# Side-chain swaps in a minibinder against a Panagrolaimidae protein-disulfide reductase

The target was a protein-disulfide reductase from Panagrolaimidae.

Target sequence: MASLFTDIPLKRNGGGAATAEDLKGKMVALYFSAHWCPPCREFTPKLKKFYEEAVNAGLEIVFISWDNTAKDQEAYLNKAHGNWLYIPHGDAGIEKLNKKYNMRGVPWLVLLNNDGSKAINDVVDDVEDLTVKDALKKWADKVV

Starting binder sequence: MSEEEAREMERIWREFKRSSREIERLLEEGRDEEALRKLREFAREFEEVKREIIEEFSGNPRIAELFLGGIRELFERVSRRYLRVVRRRRR

This is the structural model for those sequences.
């Protein structure tokens, strides 16, 4: 996990500690999203509600923004996102991760195991359709 | 993105979202053949709108690509739900 973010800065929405070490021991979901996108605006509140329970069970989220400007990213974070991590707008890591996971649209949610060696691409439906408990169990069974 | 482009994107999304909810409602009511007809209509309308979206958002083709991807994922999600429901009803 730390190697995936070696040269990629992380910040926490709402403040607080944000380093690659914060991901150690956790499952990580890469959330590709943008405020200009109507389906993203519908999904983000659902993901926030999901995260409020899932964070206590060892899930972390990293928001990867396709917003047009840093101001748009900031407004979206403030308006709709949970207190998860994000990559600052304009960082090269955004394009790097997009290419690595071949994201084809937004919203897009990639679930990574603890060391980032396995991925479930894409788990948006699981967040919408399953309880937090059932989703986490399903994901752990697939990436362990 | 302009206000006009944003309003058109909202209108298109709302239309496809409404279609998807109607398909799910028909499935819940056991009206599987009607749900399939609506699913096929969704697919035809999506193919028609692709050219419209590409033209409307020609100034930012990346936004067009990502938004079309979102509609495609909605279609695929609803299609999977249809198949899951129909298979569960067959023994």
């Amino acid at each position: 996990m730390a190697s995936l973010f070696t040269d990629i800065p992380l910040k926490r929405n709402g403040g607080g500690a944000a380093t690659a070490e914060d991901l150690k021991g956790k499952m990580v979901a890469l959330y590709f999203s943008a405020h200009w996108c109507p389906p993203c605006r519908e999904f983000t509140p659902k993901l926030k509600k999901f995260y409020e329970e899932a964070v206590n069970a060892g899930l972390e989220i990293v928001f990867i923004s396709w917003d047009n400007t840093a101001k748009d990213q900031e407004a979206y974070l403030n308006k709709a996102h949970g207190n998860w991590l994000y990559i600052p707008h304009g960082d090269a890591g955004i394009e790097k991760l997009n290419k690595k996971y071949n994201m084809r649209g937004v919203p897009w949610l990639v679930l990574l195991n603890n060391d980032g060696s396995k991925a479930i691409n894409d788990v948006v439906d699981d967040v919408e359709d399953l309880t937090v408990k059932d989703a986490l169990k399903k994901w752990a069974d697939k990436v362990v | 993105m302009s206000e006009e482009e944003a309003r058109e994107m909202e209108r298109i999304w709302r239309e496809f979202k409404r279609s998807s909810r109607e398909i799910e409602r028909l499935l819940e009511e056991g009206r599987d053949e009607e749900a399939l007809r609506k699913l096929r209509e969704f697919a035809r309308e999506f193919e028609e709108v692709k050219r419209e979206i590409i033209e409307e958002f020609s100034g930012n083709p990346r936004i067009a690509e990502l938004f079309l991807g979102g509609i495609r994922e909605l279609f695929e999600r609803v299609s999977r739900r249809y198949l899951r429901v129909v298979r569960r009803r067959r023994r």

All structures and binding changes described here were predicted by computation, not measured.

## Round 1. Positions 9, 17 and 73

Three binder residues were swapped: Met9 to Gln, Lys17 to Glu and Glu73 to Arg. Met9 had rested against target Trp36 and Pro38, Lys17 had formed a salt bridge with target Glu42, and Glu73 had lain against target Trp108, near the acidic Asp122. Compared with the starting design, the swaps produced looser predicted binding and were dropped.

Arg73 gained a salt bridge to Asp122 and a hydrogen bond to the target backbone at Pro107. However, Gln9 only grazed its partners, and Glu17 set a negative charge beside Glu42. These costs may have outweighed the gains.

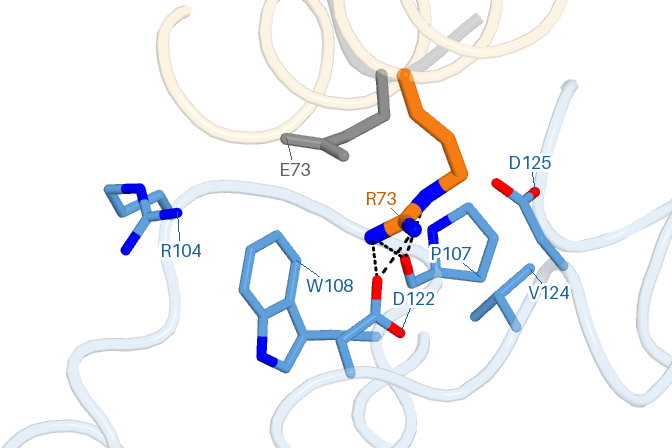
Glu73 to Arg near target Pro107, Trp108 and Asp122, with the old side chain in gray, the new one in orange and target residues in blue. In every panel, a dashed line is a polar contact in that particular model; a bond that most other predictions lack is treated as absent in the text.

## Round 2. Positions 13, 62 and 80

The binder swaps were Trp13 to Glu, Arg62 to Asn and Arg80 to Lys. On the target, Trp13 had covered Pro38 and Pro39 and hydrogen-bonded to Glu42, Arg62 had leaned on Trp66, and Arg80 had paired with Asp125. Predicted affinity went down, and the starting design was retained.

The binder docked differently, with Glu13 and Asn62 making no lasting contact and Lys80 pairing with Glu42. Losing the ring over the prolines was a plausible cause, although no swap was isolated.

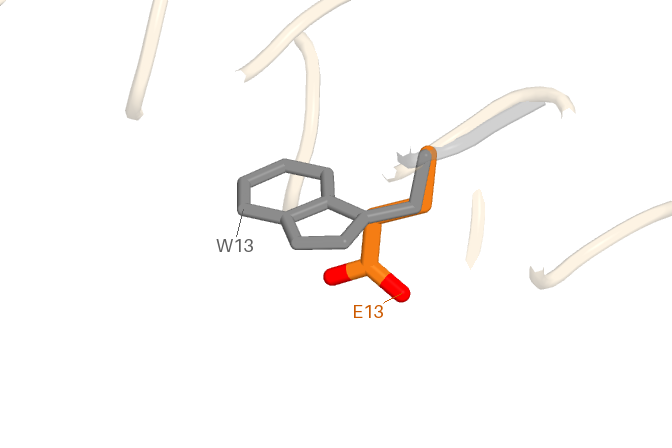
Trp13 to Glu, with the old binder overlaid on the new pose and no target residue near enough to draw.

## Round 3. Position 66

Leu66 to Arg altered a residue in the binder's third helix that had nestled among target Trp36, Trp66, Met103, Gly105 and Val106. The variant was predicted to be a far weaker binder than the starting design and was discarded.

It could not be placed reliably on the target. A long, charged side chain was probably incompatible with this largely nonpolar pocket.

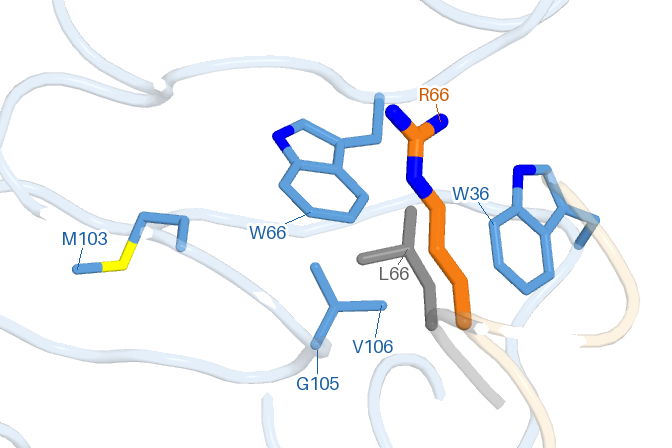
Leu66 to Arg among target Trp36, Trp66, Met103, Gly105 and Val106.

## Round 4. Positions 10, 63 and 76

This round combined Glu10 to Asp, Ile63 to His and Glu76 to Arg in the binder. Glu10 had touched target Pro38 and paired with Arg41, Ile63 had sat against target Trp36, and Glu76 had had no regular partner. The variant's modelled grip was tighter than before, and it became the best design so far.

Asp10 kept the salt bridge but left Pro38. His63 stayed against Trp36 and added a hydrogen bond to target Asn68. Arg76 made no lasting contact, though its charge may have suited the acidic target surface facing that helix. No single swap could be credited.

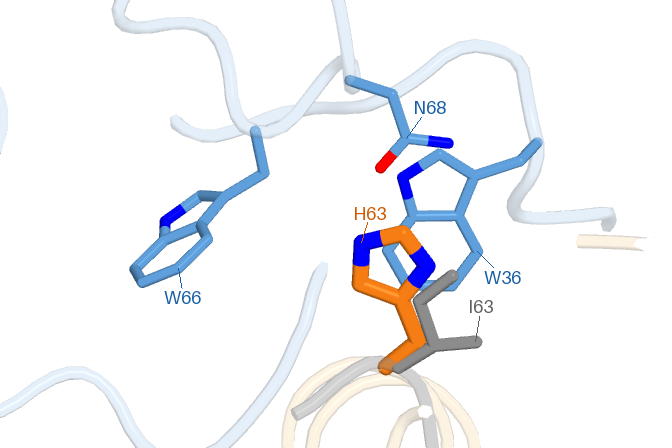
Ile63 to His beside target Trp36, Trp66 and Asn68.

## Round 5. Position 90

Arg90 to Ala shortened a residue near the binder's C-terminus that had not engaged the target. Compared with the best design so far, it produced roughly equivalent predicted binding and was not kept.

Ala90 also lay outside the interface, which probably explained the indifference. Elsewhere, binder Phe67 picked up a contact with target Cys37.

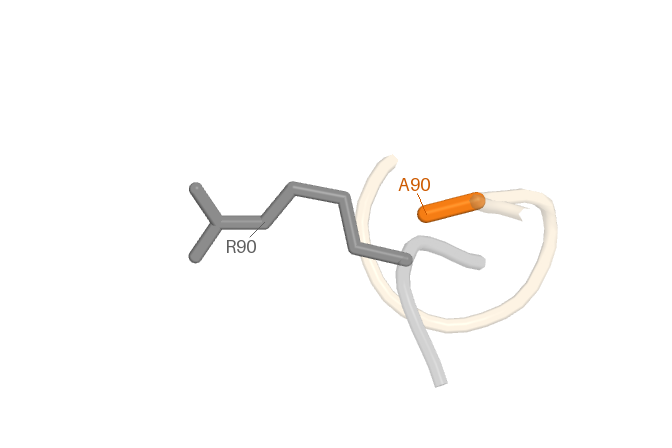
Arg90 to Ala, with no target residue close enough to show.

## Round 6. Position 17

Lys17 to Leu, in the binder's first helix, replaced a residue that had formed a salt bridge with target Glu42 while lying near the like-charged Lys46. Computed affinity fell, so Lys17 was retained.

Leu17 only brushed Glu42, and binder Arg21 took over the salt bridge, evidently without making up the loss. Together with the Glu17 variant, this suggested that the position benefited from a positive charge.

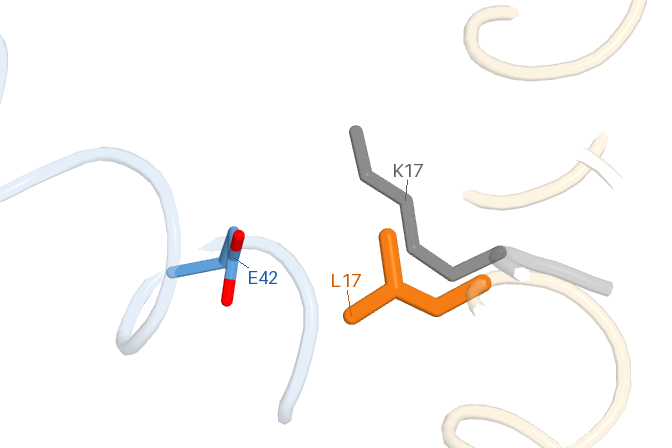
Lys17 to Leu next to target Glu42.

## Round 7. Position 13

Trp13 to Phe reduced the binder ring that had lain across target Pro38, Pro39 and Glu42. The variant was predicted to bind far more weakly than the best design so far and was set aside.

Phe13 touched the same residues, so the contacts did not explain the size of the drop. Tryptophan's broader face may have covered the prolines more fully.

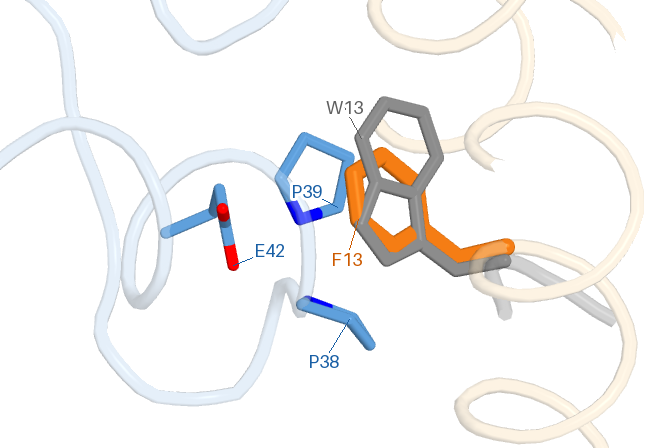
Trp13 to Phe against target Pro38, Pro39 and Glu42.

## Round 8. Positions 17, 67 and 76

The binder received Lys17 to Glu, Phe67 to Met and Arg76 to Lys. Lys17 had paired with target Glu42, Phe67 had rested on target Pro38 and Pro39, and Arg76 had lacked a fixed partner. The predicted grip was far looser than before, and none of the swaps was kept.

No dependable binding arrangement emerged. Repulsion from Glu42 and loss of the flat ring against the prolines could both have contributed.

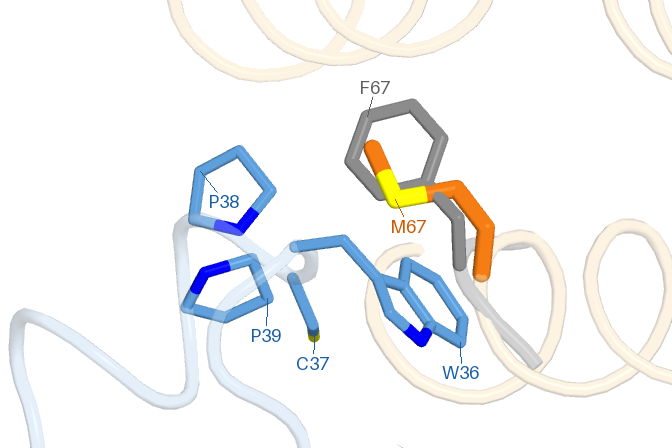
Phe67 to Met beside target Trp36, Cys37, Pro38 and Pro39.

## Round 9. Positions 60, 67 and 73

The binder swaps were Asn60 to Asp, Phe67 to Tyr and Glu73 to Met. Asn60, in a loop, had grazed target Asn68, Phe67 had contacted the prolines, and Glu73 had touched target Trp108 near Asp122. Together they produced looser predicted binding than the best design so far and were dropped.

Asp60 lost its faint contact, Tyr67 remained on the prolines, and Met73 lay against target Val124 instead of Trp108. The tyrosine hydroxyl may have been poorly accommodated, but the contacts did not identify a cause.

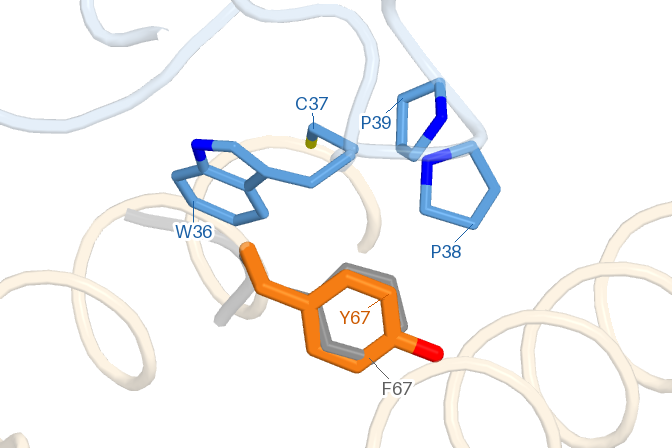
Phe67 to Tyr near target Trp36, Cys37, Pro38 and Pro39.

## Round 10. Position 63

His63 to Trp enlarged a binder residue that had touched target Trp36 and hydrogen-bonded to Asn68. Predicted affinity declined, and His63 stayed.

Trp63 preserved both interactions and also pressed against Asn68, so no lost contact accounted for the decline. The larger ring may have been too bulky for the site.

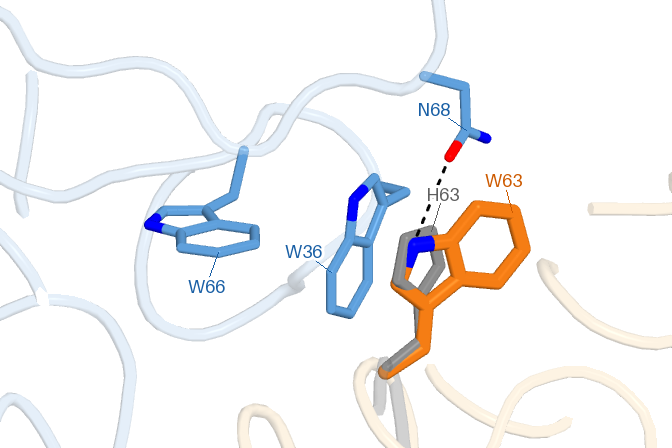
His63 to Trp alongside target Trp36, Trp66 and Asn68.

## Round 11. Position 62

Arg62 to Tyr changed a binder residue that had leaned on target Trp66 and formed a salt bridge with Glu95. The variant was modelled as a weaker binder than the best design so far and was not carried forward.

Tyr62 still met Trp66 and hydrogen-bonded to target Asn98, but the salt bridge was gone. A long, positive side chain appeared to suit this spot better than a neutral ring.

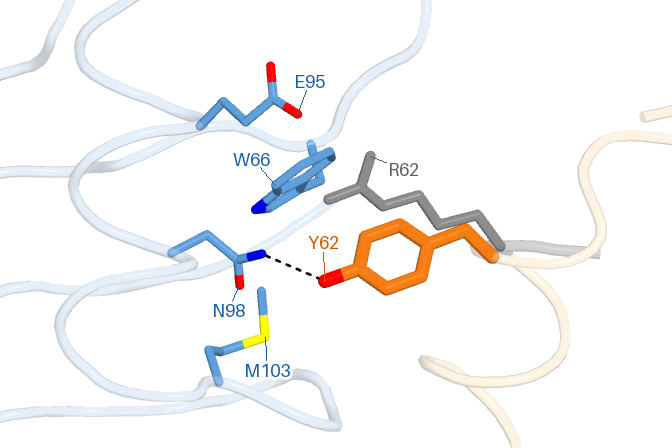
Arg62 to Tyr near target Trp66, Glu95 and Asn98.

## Round 12. Position 73

Glu73 to Phe replaced the binder's acidic residue beside target Trp108 and Asp122. The predicted grip was tighter than before, and this variant became the best design so far.

Phe73 settled against target Gly105, Pro107 and Trp108. Binder Arg76 now formed a salt bridge with Asp122, and Phe67 reached target Cys37. Removing a negative charge near Asp122 may have helped, and the ring's own contribution was not separated from that effect. The earlier Arg73 and Met73 variants had also removed the charge, but their other swaps could have masked a benefit.

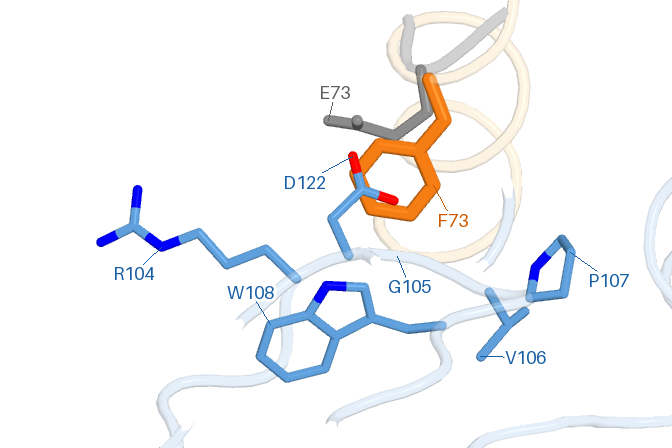
Glu73 to Phe by target Gly105, Pro107, Trp108 and Asp122.

## Round 13. Position 85

Val85 to Ala trimmed a residue late in the binder's third helix that had stood clear of the target. Predicted binding was about equivalent to that of the best design so far, which was retained.

Ala85 made no contact either. A salt bridge to target Asp129 shifted from binder Arg77 to Arg84, apparently an even exchange.

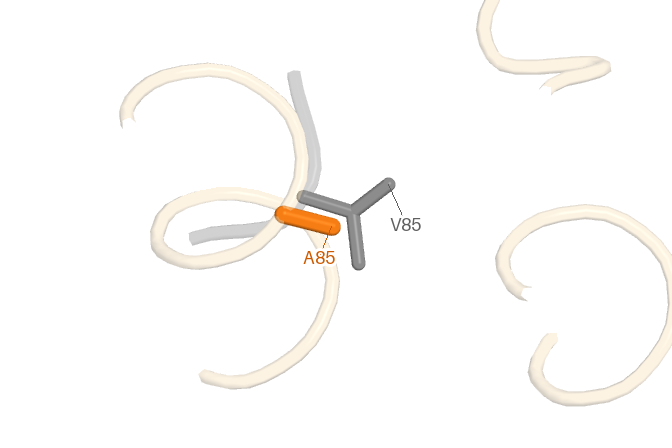
Val85 to Ala, with no target residue within drawing range.

## Round 14. Position 90

Arg90 to Ala was tested again, now in the binder carrying Phe73, where Arg90 still had no target partner. Computed affinity stayed about level, and the swap was not adopted.

Ala90 again made no contact, consistent with this end of the helix contributing little.

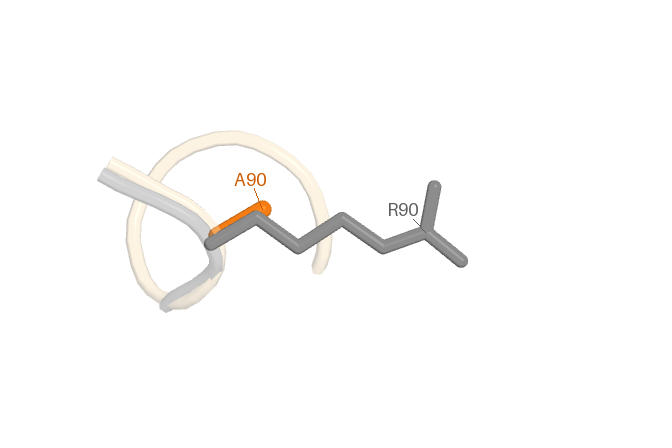
Arg90 to Ala, without any nearby target residue to display.

## Round 15. Position 67

Phe67 to Gly removed the binder side chain that had covered target Cys37, Pro38 and Pro39. The variant was predicted to be a far weaker binder than the best design so far and was discarded.

Gly67 made only glancing contacts. Binder Leu66 also lost its hold on target Trp36 and Val106, suggesting that the ring had supported neighboring contacts as well as its own. Glycine may also have destabilized the helix.

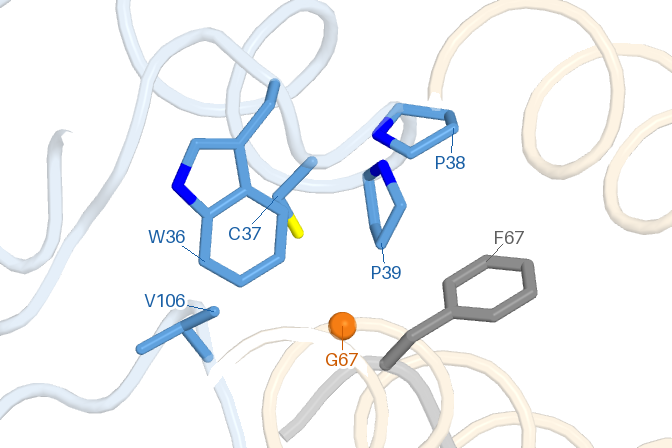
Phe67 to Gly near target Trp36, Cys37, Pro38, Pro39 and Val106.

## Round 16. Positions 14, 48 and 90

Arg14 to Ala, Glu48 to Arg and Arg90 to Ala changed a residue in each binder helix, none of which had consistently touched the target. The modelled grip was about the same as before, and the swaps were not kept.

The replacements also stayed off the target, which probably explained why these charge changes were tolerated.

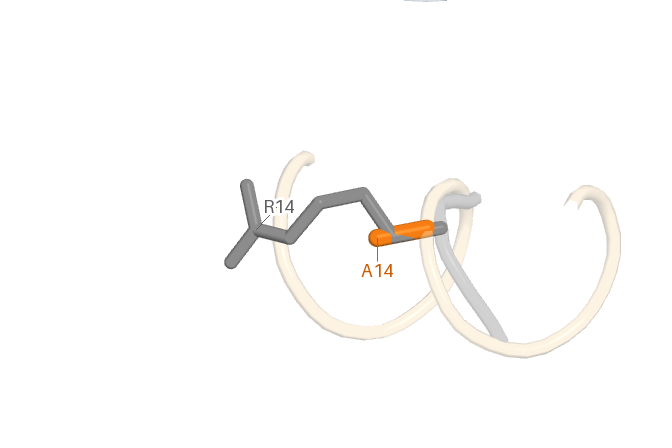
Arg14 to Ala, with no target residue near enough to include.

## Round 17. Position 63

His63 to Val replaced the binder residue that had contacted target Trp36 and Asn68. Compared with the best design so far, it produced roughly equivalent predicted binding, and His63 was retained.

Val63 kept the Trp36 contact but could not form the hydrogen bond to Asn68. That bond therefore seemed dispensable in this design, and it was a doubtful explanation for the gain in round 4.

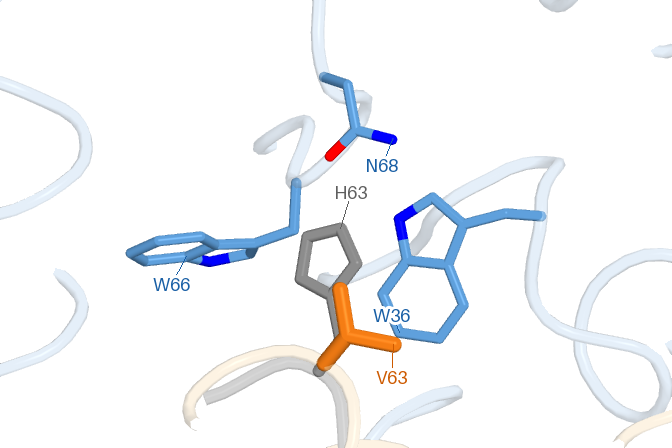
His63 to Val beside target Trp36, Trp66 and Asn68.

## Round 18. Position 73

Phe73 to Ala removed the binder ring lying against target Gly105, Pro107 and Trp108. Predicted affinity was essentially unchanged, and Phe73 stayed.

Ala73 made no lasting contact, so the ring apparently added little. The gain in round 12 more likely came from removing the glutamate near target Asp122.

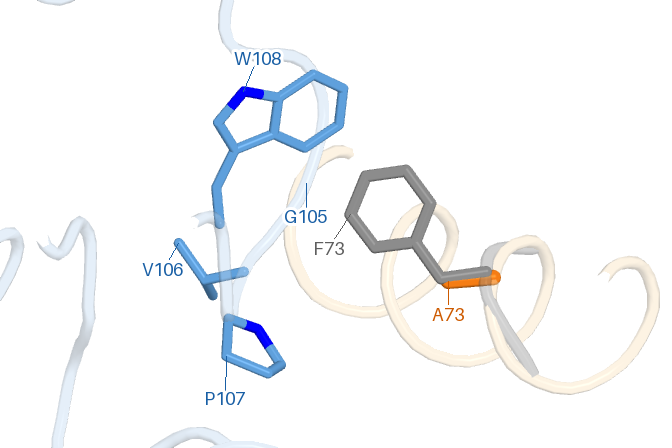
Phe73 to Ala near target Gly105, Val106, Pro107 and Trp108.

## The final design and what the predictions favored

The best design overall came from round 12 and carried Glu10 to Asp, Ile63 to His, Glu73 to Phe and Glu76 to Arg. It was predicted to bind far better than the starting design, with a confidently modelled interface.

Final binder sequence: MSEEEAREMDRIWREFKRSSREIERLLEEGRDEEALRKLREFAREFEEVKREIIEEFSGNPRHAELFLGGIRFLFRRVSRRYLRVVRRRRR

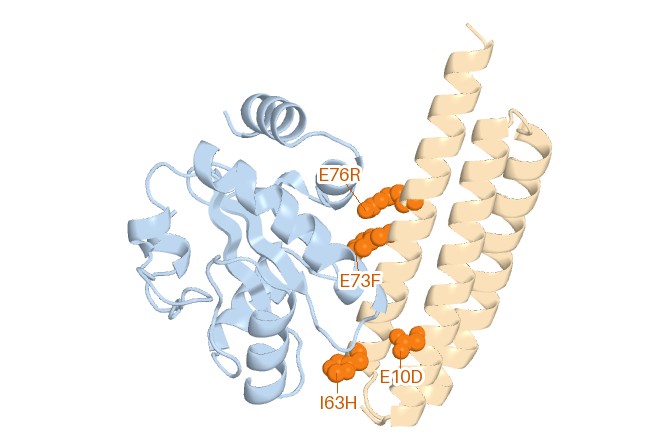
The final complex, with the target in pale blue, the binder in pale orange and side chains that differ from the start as orange spheres.

The predictions favored a nonpolar core built on three binder residues: Trp13 over target Pro38 and Pro39, Phe67 against those prolines and Cys37, and Leu66 in the pocket lined by target Trp36, Trp66, Met103, Gly105 and Val106. Binder position 63 accepted a moderately sized side chain, His or Val, against target Trp36.

Around this core, they favored complementary charges, with binder Lys17 facing target Glu42 and Arg62 near target Trp66 and Glu95. Binder Asp10 paired with target Arg41, and Arg76, Arg77 and Arg80 met the acidic patch of target Asp122, Asp125 and Asp129, although these pairings were not tested singly. Position 73 did well with either Phe or Ala, and positions 14, 48, 85 and 90 tolerated the swaps tried.

The predictions argued against shrinking the rings at binder positions 13 and 67, putting arginine in the Leu66 pocket, placing tryptophan at 63, removing the positive charge at 17 or 62, and leaving an acidic residue at 73 beside target Asp122.